# Variants of a nanobody designed against CRRSP14

The target was putative cysteine-rich repeat secretory protein 14 (CRRSP14) of Arabidopsis thaliana.

Target sequence: LNMNNPYLYHKCSANQGEYKLGSLYKKSLDSGIQQLSKDNEVFRGGFVYMDHTDPNGTLRVYITFQCRGDIYGSHCRSCFATARAELFKRCPRDKAAIIWYDQCFLEFSSISTGGKINYDDNICIDTARARPNAKTHTGDDSVLEFLRLFENLTNIAVTKRNNFVKDVEKPALYAAGEKRFGNKKIYVMVQCTHDLTPRACVECVNHNVRQFQDCYEDKPVGLKKGARVLGRSCNFRFERYPFVNAKTSPNYLKF

Starting nanobody and initial reference, numbered sequentially: QVQLQESGGGLVQAGGSLRLSCTTSGFTFSYYAMSWFRQAPGEEREFVGAIAWSGENTDYADSVKGRFTISRDNAKNTFYLQMNSLKTEDTAVYYCAADRAYYFMYHSSHYDYWGQGTQVTVSS

Predicted starting complex, target first:
């Protein structure tokens, strides 16, 4: 598989304000990011939600990092290093910001959002252009097969634990798979941030699927090359080519 | 025009059973996830259970799990709730709801269509 890790999108959240270079907020943010960078369990499991305070306990910074569910260890750490560098370059003074890469995302905020779904800033990205192509009530076989695979993957994500990470009983909140129809294959992935409950993950992913349908004007019938919906709490992607490592994807589904 | 109609409610003694039905018309039933909600006086509507559009995936509120069973018959456009081992705290108005989705949602605000409700009363 392609080991490239392209940049996808970022958002600097103006509504939480800015910090000054050298400020206590910046020092607390840098300290939290540095603490995260040294935590091998983060990169073994591929997820952390952290609140971090300055030494006096007066400021809190909230940091979320997650690797795609097939990415662990050194590859996850490499994505973190890339995301960290670019996020501060692109959002140098914002108190809150997020950056998405193909293999991970990194977010910080002055406001606690752990364990809750955040529906803000969902982004629909087409592989060629940002154009979803689904009509929900048509007889398009490709759309129906996508929805069937997506239903199965959602169930796997919220019911099956990650068998690549020992001693974690919580469901993986990630699933990927493929389905053949005719002479073509569709590849699908869903993932929620691992701080969500299984039921919150279902709600987030279902919302994202609806967002995909809402992102696109009704155009010629037929499944395009692919698309993805990025969200702060969950994301999904489909393509006509493999884009995750099936061997390191927990509970990978083949039809 | 979309219609959902619940039936099968009534008075039952604790430990008893009831079967609720929700008949639907005015939409393509097989494209909709279906859910049961209930509402006791002075409370918000509470999720009871749901079934995905295919009929293959279900989930239930913890308070009813193991006692209630949901099923659907896409050929008859009908959605069912079998309630066993009823308790007095199950007393409520039961509503069926439909959402145009491949999978179900847990909060009532996500559902587009609702029935009128049917009263279930469990006496001790």
């Amino acid at each position: 598989l392609n080991m490239n890790n392209p940049y996808l999108y970022h958002k600097c959240s103006a509504n939480q304000g800015e910090y000054k270079l050298g400020s206590l907020y910046k020092k607390s943010l840098d300290s939290g990011i540095q603490q995260l960078s040294k935590d091998n369990e983060v990169f073994r499991g591929g997820f952390v939600y952290m609140d971090h305070t300055d030494p006096n306990g007066t400021l809190r910074v909230y940091i979320t990092f997650q690797c795609r569910g097939d990415i662990y260890g050194s590859h996850c750490r490499s994505c973190f290093a890339t995301a960290r560098a670019e996020l501060f370059k692109r959002c140098p003074r914002d108190k809150a910001a997020i950056i998405w890469y193909d293999q991970c995302f990194l977010e910080f905020s002055s406001i606690s959002t752990g364990g809750k779904i955040n529906y803000d800033d969902n982004i629909c990205i087409d592989t060629a252009r940002a154009r979803p192509n689904a009509k929900t009530h048509t007889g398009d076989d490709s759309v129906l097969e996508f929805l069937r695979l997506f239903e199965n993957l959602t169930n796997i994500a919220v019911t099956k634990r990650n068998n690549f990470v020992k001693d974690v009983e919580k469901p993986a909140l990630y699933a990927a798979g493929e389905k053949r129809f005719g002479n073509k294959k569709i590849y699908v992935m869903v993932q929620c941030t691992h701080d969500l409950t299984p039921r919150a993950c279902v709600e987030c992913v279902n919302h994202n699927v609806r967002q995909f349908q809402d992102c696109y004007e009704d155009k010629p019938v037929g499944l395009k090359k692919g698309a993805r919906v990025l969200g702060r709490s969950c994301n999904f992607r489909f393509e006509r080519y493999p884009f995750v490592n099936a061997k390191t994807s927990p509970n990978y589904l083949k039809f | 025009q979309v219609q959902l109609q619940e039936s099968g409610g009534g008075l039952v003694q604790a430990g008893g059973s009831l079967r609720l039905s929700c008949t639907t018309s005015g939409f393509t039933f097989s494209y909709y996830a279906m859910s049961w909600f209930r509402q006791a006086p002075g409370e918000e509507r509470e999720f009871v259970g749901a079934i995905a559009w295919s009929g293959e995936n279900t989930d239930y509120a913890d308070s009813v799990k193991g006692r209630f069973t949901i099923s659907r018959d896409n050929a008859k456009n009908t959605f069912y709730l079998q309630m066993n081992s009823l308790k007095t705290e199950d007393t409520a108005v039961y509503y069926c709801a439909a959402d145009r989705a491949y999978y179900f949602m847990y909060h009532s605000s996500h559902y587009d269509y609702w029935g009128q409700g049917t009263q279930v009363t469990v006496s001790s």

All structures and binding effects described here were computational predictions, not measurements.

## p.Met105Ile

Predicted binding deteriorated after p.Met105Ile. In the reference, CDR3 residue Met105 lay against Glu203 and Asn206 on a target helix, whereas the variant could not be placed reliably. The shorter, β-branched isoleucine may have fitted this surface less well.

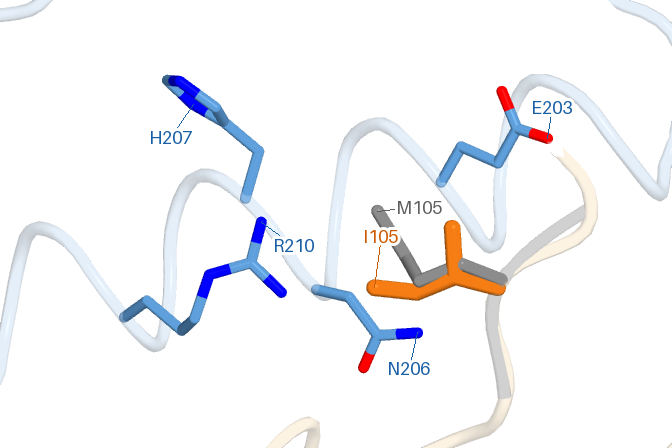
p.Met105Ile near target Glu203, Asn206, His207 and Arg210, with the old side chain gray, the new one orange and target residues blue. Each close-up shows one of several predicted models, with close polar atoms joined by dashes; only those that persist from model to model count as bonds in the text.

## p.Trp53Lys

p.Trp53Lys yielded a binder expected to grip the target less firmly than the reference. Trp53 in CDR2 had rested on target Leu147 and Arg148 and hydrogen-bonded to Glu151. No dependable binding mode emerged with lysine, which lacks the broad ring and may have been repelled by Arg148.

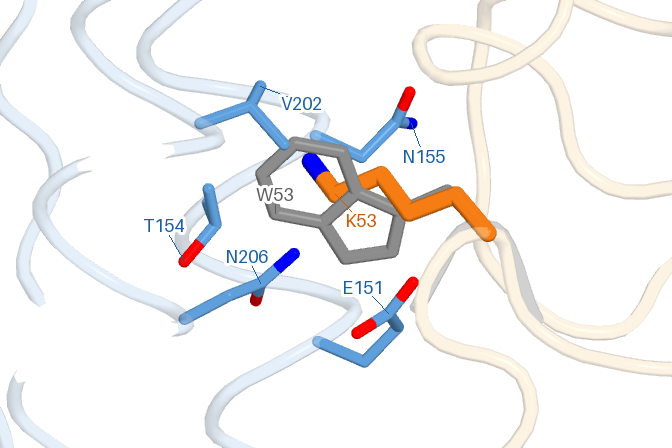
p.Trp53Lys with target Glu151, Thr154, Asn155, Val202 and Asn206, the old binder superposed on the new pose.

## p.Met105Trp

The p.Met105Trp variant looked like an improvement in the models and became the reference. Tryptophan kept the packing against target Glu203 and Asn206 and also reached His207, while binder His110 gained a hydrogen bond to Glu203. The larger ring probably helped by covering more of the helix.

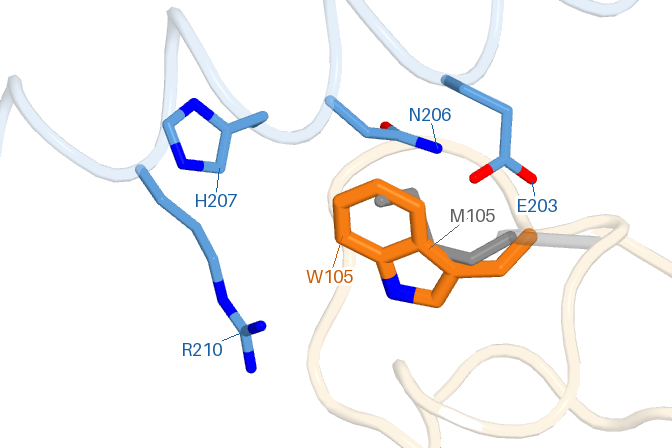
p.Met105Trp with target Glu203, Asn206, His207 and Arg210.

## p.His107Arg

Computed binding weakened after p.His107Arg. This CDR3 position retained its backbone hydrogen bond to target Glu203, but arginine added no salt bridge. In CDR2, Ala52 lost its packing on target Glu151, as did Trp53 on target Leu147 and Arg148. The local contacts did not explain these losses.

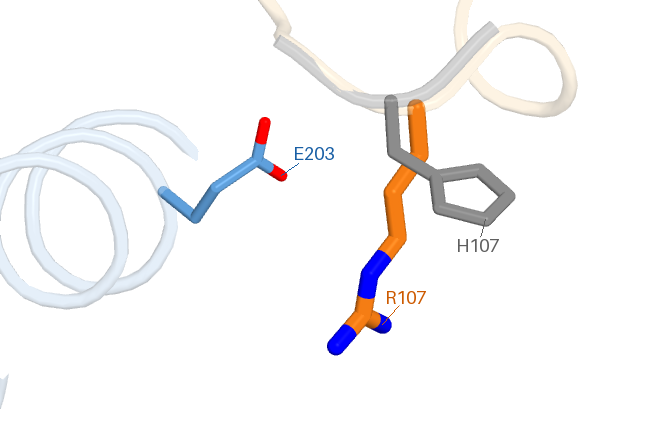
p.His107Arg with target Glu203.

## p.His107Asp

p.His107Asp gave a binder predicted to hold the target far less firmly than the reference. Its placement was uncertain, so the backbone bond to target Glu203 could not be assessed. Repulsion between aspartate and that glutamate was a plausible cause, although the arginine variant suggested that charge alone did not govern this position.

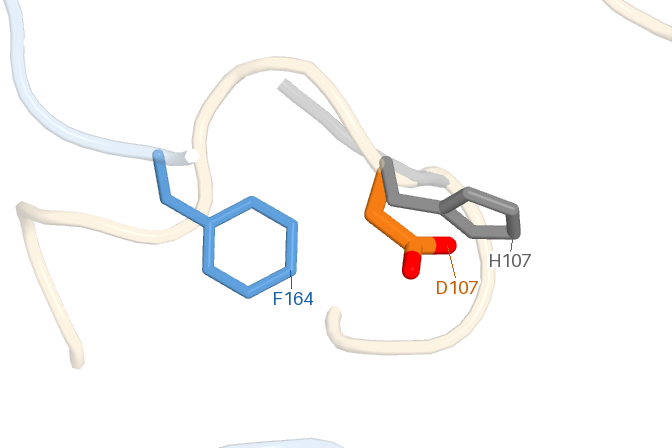
p.His107Asp with target Phe164, the old binder superposed on the new pose.

## p.Asp59Asn

In the predictions, p.Asp59Asn looked like a large step backward. Asp59 in CDR2 had formed a salt bridge with target Arg199, and the variant gave no convincing complex. Because asparagine is similar in size but neutral, the negative charge was probably what mattered.

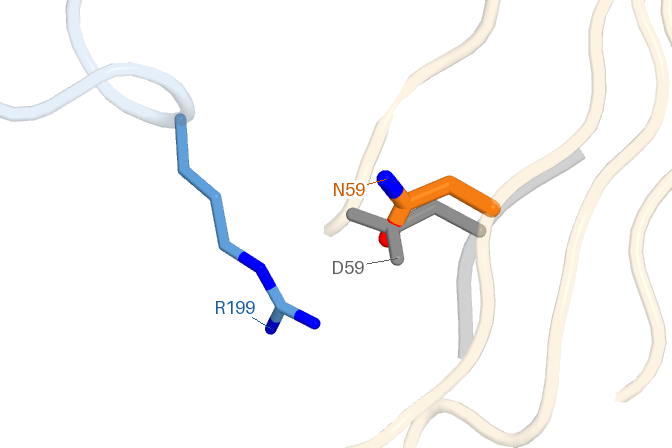
p.Asp59Asn with target Arg199.

## p.Ala52Gly

Modelled binding declined after p.Ala52Gly. Ala52 in CDR2 had packed against target Glu151, which glycine only grazed. Binder Tyr31 gained contact with target Asp140, and binder Tyr102 exchanged packing on target Leu147 for packing and a hydrogen bond at Val205. These gains apparently did not offset the missing methyl group or a more flexible loop.

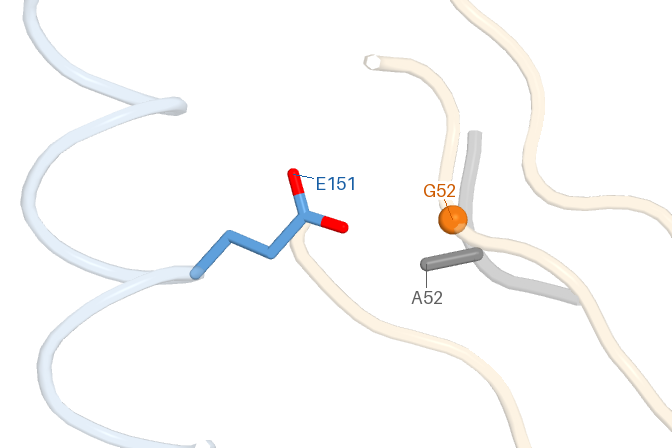
p.Ala52Gly with target Glu151.

## p.Ala52Thr

p.Ala52Thr produced a binder expected to grip far more firmly than the reference, and it was carried forward. Threonine preserved the packing on target Glu151 and added a hydrogen bond to it, while binder His107 gained packing on target Glu203. The order of glycine, alanine and threonine suggested that this site rewarded both filled space and a donor for the carboxylate.

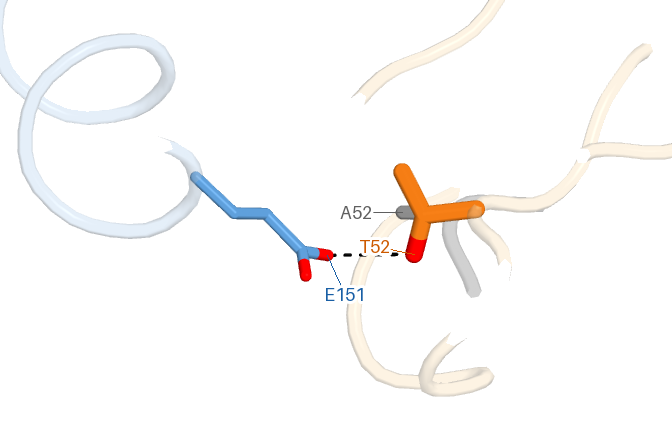
p.Ala52Thr with target Glu151.

## p.Tyr106Gln

The p.Tyr106Gln variant appeared to be a major setback for predicted binding. Tyr106 in CDR3 had spanned target Arg199, Val202 and Glu203, with its backbone hydrogen-bonded to Glu203. With glutamine, no reliable arrangement was found. Since glutamine offers the same backbone groups, loss of the aromatic ring was the likelier cause.

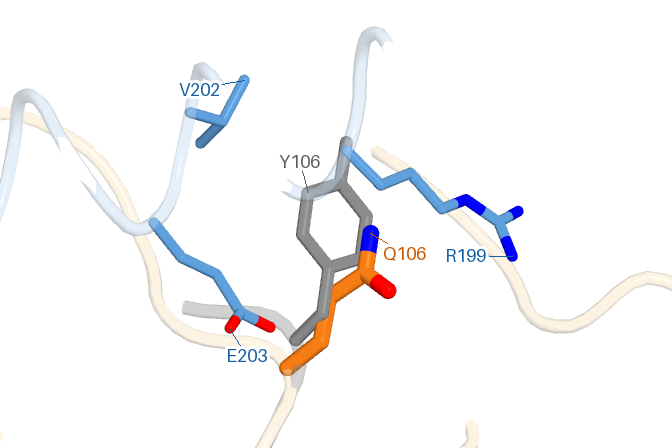
p.Tyr106Gln with target Arg199, Val202 and Glu203.

## p.Trp105Ser

Predicted binding probably deteriorated after p.Trp105Ser, and tryptophan was retained. Serine hydrogen-bonded to target Glu203 but gave up the packing on Glu203, Asn206 and His207. Binder Tyr31 and Tyr102 also lost packing on target Leu144 and Leu147, respectively, and binder Arg100 lost its backbone bond to target Arg210. A small polar group seemed an incomplete substitute for the ring.

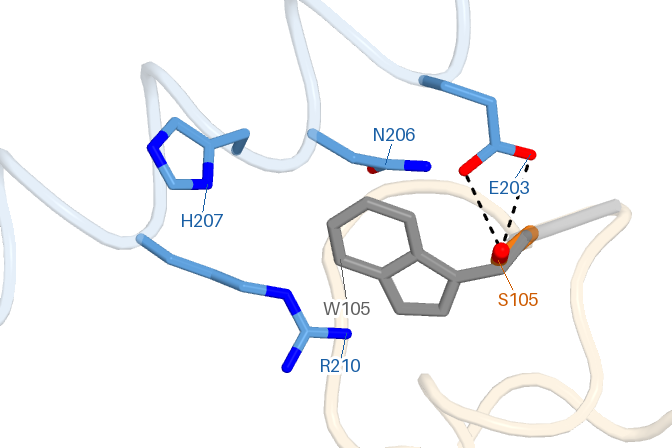
p.Trp105Ser with target Glu203, Asn206, His207 and Arg210.

## p.Ala101Gly/p.Tyr106Asp

p.Ala101Gly/p.Tyr106Asp yielded a binder computed to grip much less firmly than the reference, and its position on the target was unresolved. Binder Ala101 had only brushed target Asn206 and Arg210, whereas Tyr106 had lain across target Arg199, Val202 and Glu203. Trading that ring for an acid beside Glu203 could account for the decline, but a contribution from glycine could not be excluded.

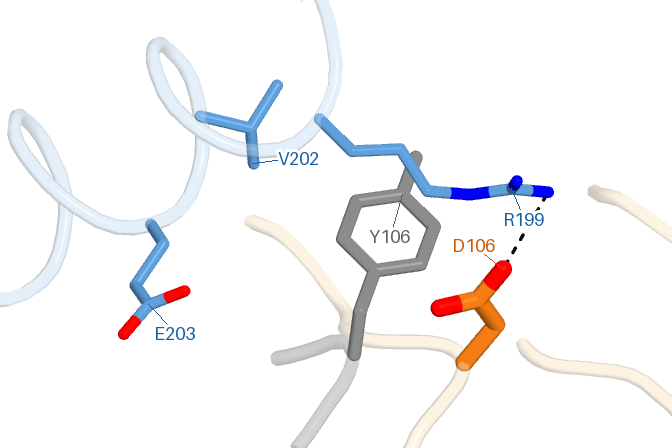
p.Tyr106Asp with target Arg199, Val202 and Glu203.

## p.Ala101Ser/p.His110Arg

The p.Ala101Ser/p.His110Arg variant looked like a step forward in the models and became the reference. In CDR3, Ser101 turned a marginal contact with target Asn206 into a hydrogen bond. Where His110 had hydrogen-bonded to target Glu203, Arg110 formed a salt bridge, and it also packed against target His207 and hydrogen-bonded to both His207 and the target loop residue Tyr119. Binder Tyr103 gained a hydrogen bond to target Asn155. The hydroxyl and the long cationic side chain both plausibly suited this polar patch, but neither was tested alone.

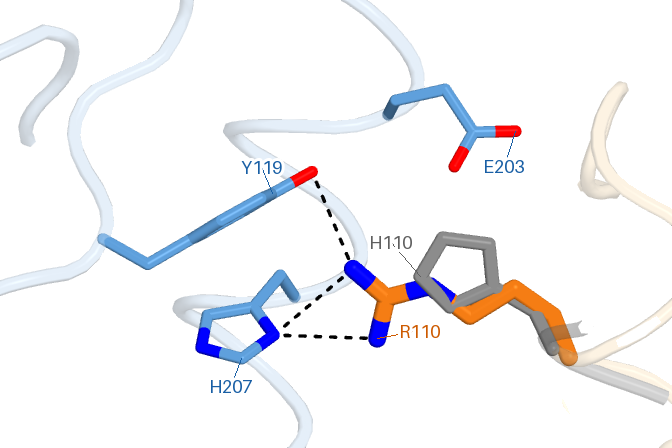
p.His110Arg with target Tyr119, Glu203 and His207.

## p.Phe104Ser

Modelled binding fell sharply after p.Phe104Ser, and no trustworthy complex was obtained. Phe104 in CDR3 had engaged target Asn206 through a backbone hydrogen bond, which serine could also make, so the contacts did not explain the result. The ring may have supported the shape of the loop.

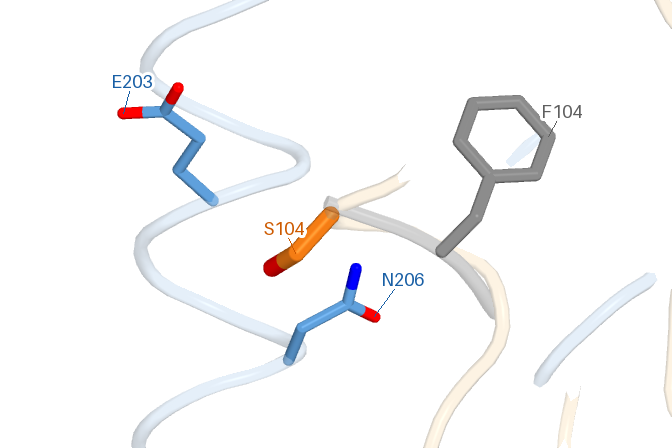
p.Phe104Ser with target Glu203 and Asn206.

## p.Trp105Asp/p.Tyr106Asp

p.Trp105Asp/p.Tyr106Asp gave a binder predicted to hold far more weakly than the reference, with no well-defined binding mode. The two binder rings had together covered target Arg199, Val202, Glu203, Asn206 and His207. Lost packing and added negative charge near Glu203 probably both contributed, although the replacements could not be assessed separately.

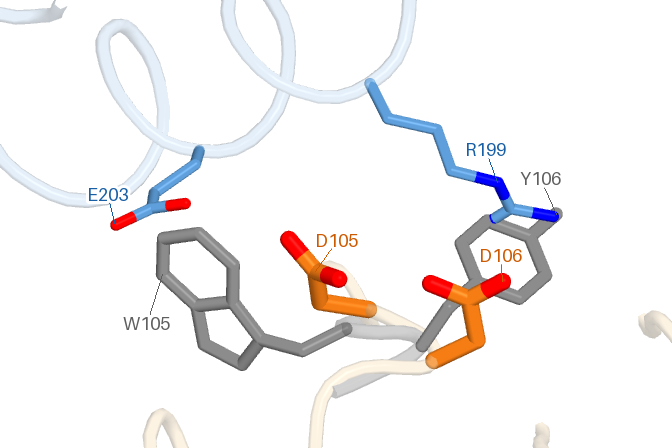
p.Trp105Asp/p.Tyr106Asp with target Arg199 and Glu203, the old binder superposed on the new pose.

## Combined replacements: p.Ala52Thr/p.Ala101Ser/p.Met105Trp/p.His110Arg

The best design of the series carried these four replacements. It ranked far above the starting nanobody, and its interface was predicted with confidence.

Final sequence: QVQLQESGGGLVQAGGSLRLSCTTSGFTFSYYAMSWFRQAPGEEREFVGAITWSGENTDYADSVKGRFTISRDNAKNTFYLQMNSLKTEDTAVYYCAADRSYYFWYHSSRYDYWGQGTQVTVSS

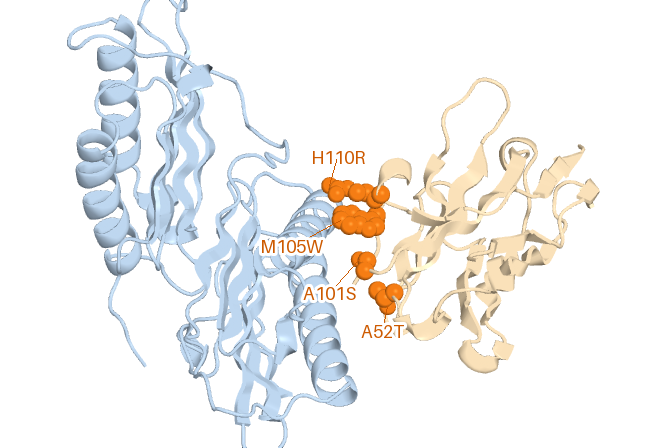
The whole final complex, with the target pale blue, the binder pale orange and side chains differing from the start as orange spheres.

The predictions favored aromatic coverage of the target's helical surfaces at Leu144–Asn155 and Arg199–Arg210. Binder Trp53 covered the first, Trp105 and Tyr106 covered the second, and Tyr102 and Tyr103, which were never varied, bridged both.

Around these rings, the models preferred matched polar partners: a small hydrogen-bond donor at binder position 52 for target Glu151, and an acid at position 59 for target Arg199. Binder Ser101 and Arg110 were favored as a pair, facing target Asn206 and Glu203, respectively. Untested salt bridges also joined binder Glu56 to target Arg148 and binder Asp99 to target Arg210.

In the binder, the predictions argued against non-aromatic replacements at positions 53, 104 and 106, and probably 105. They also disfavored glycine at 52, loss of the charge at 59, arginine at 107, and new acidic side chains near target Glu203.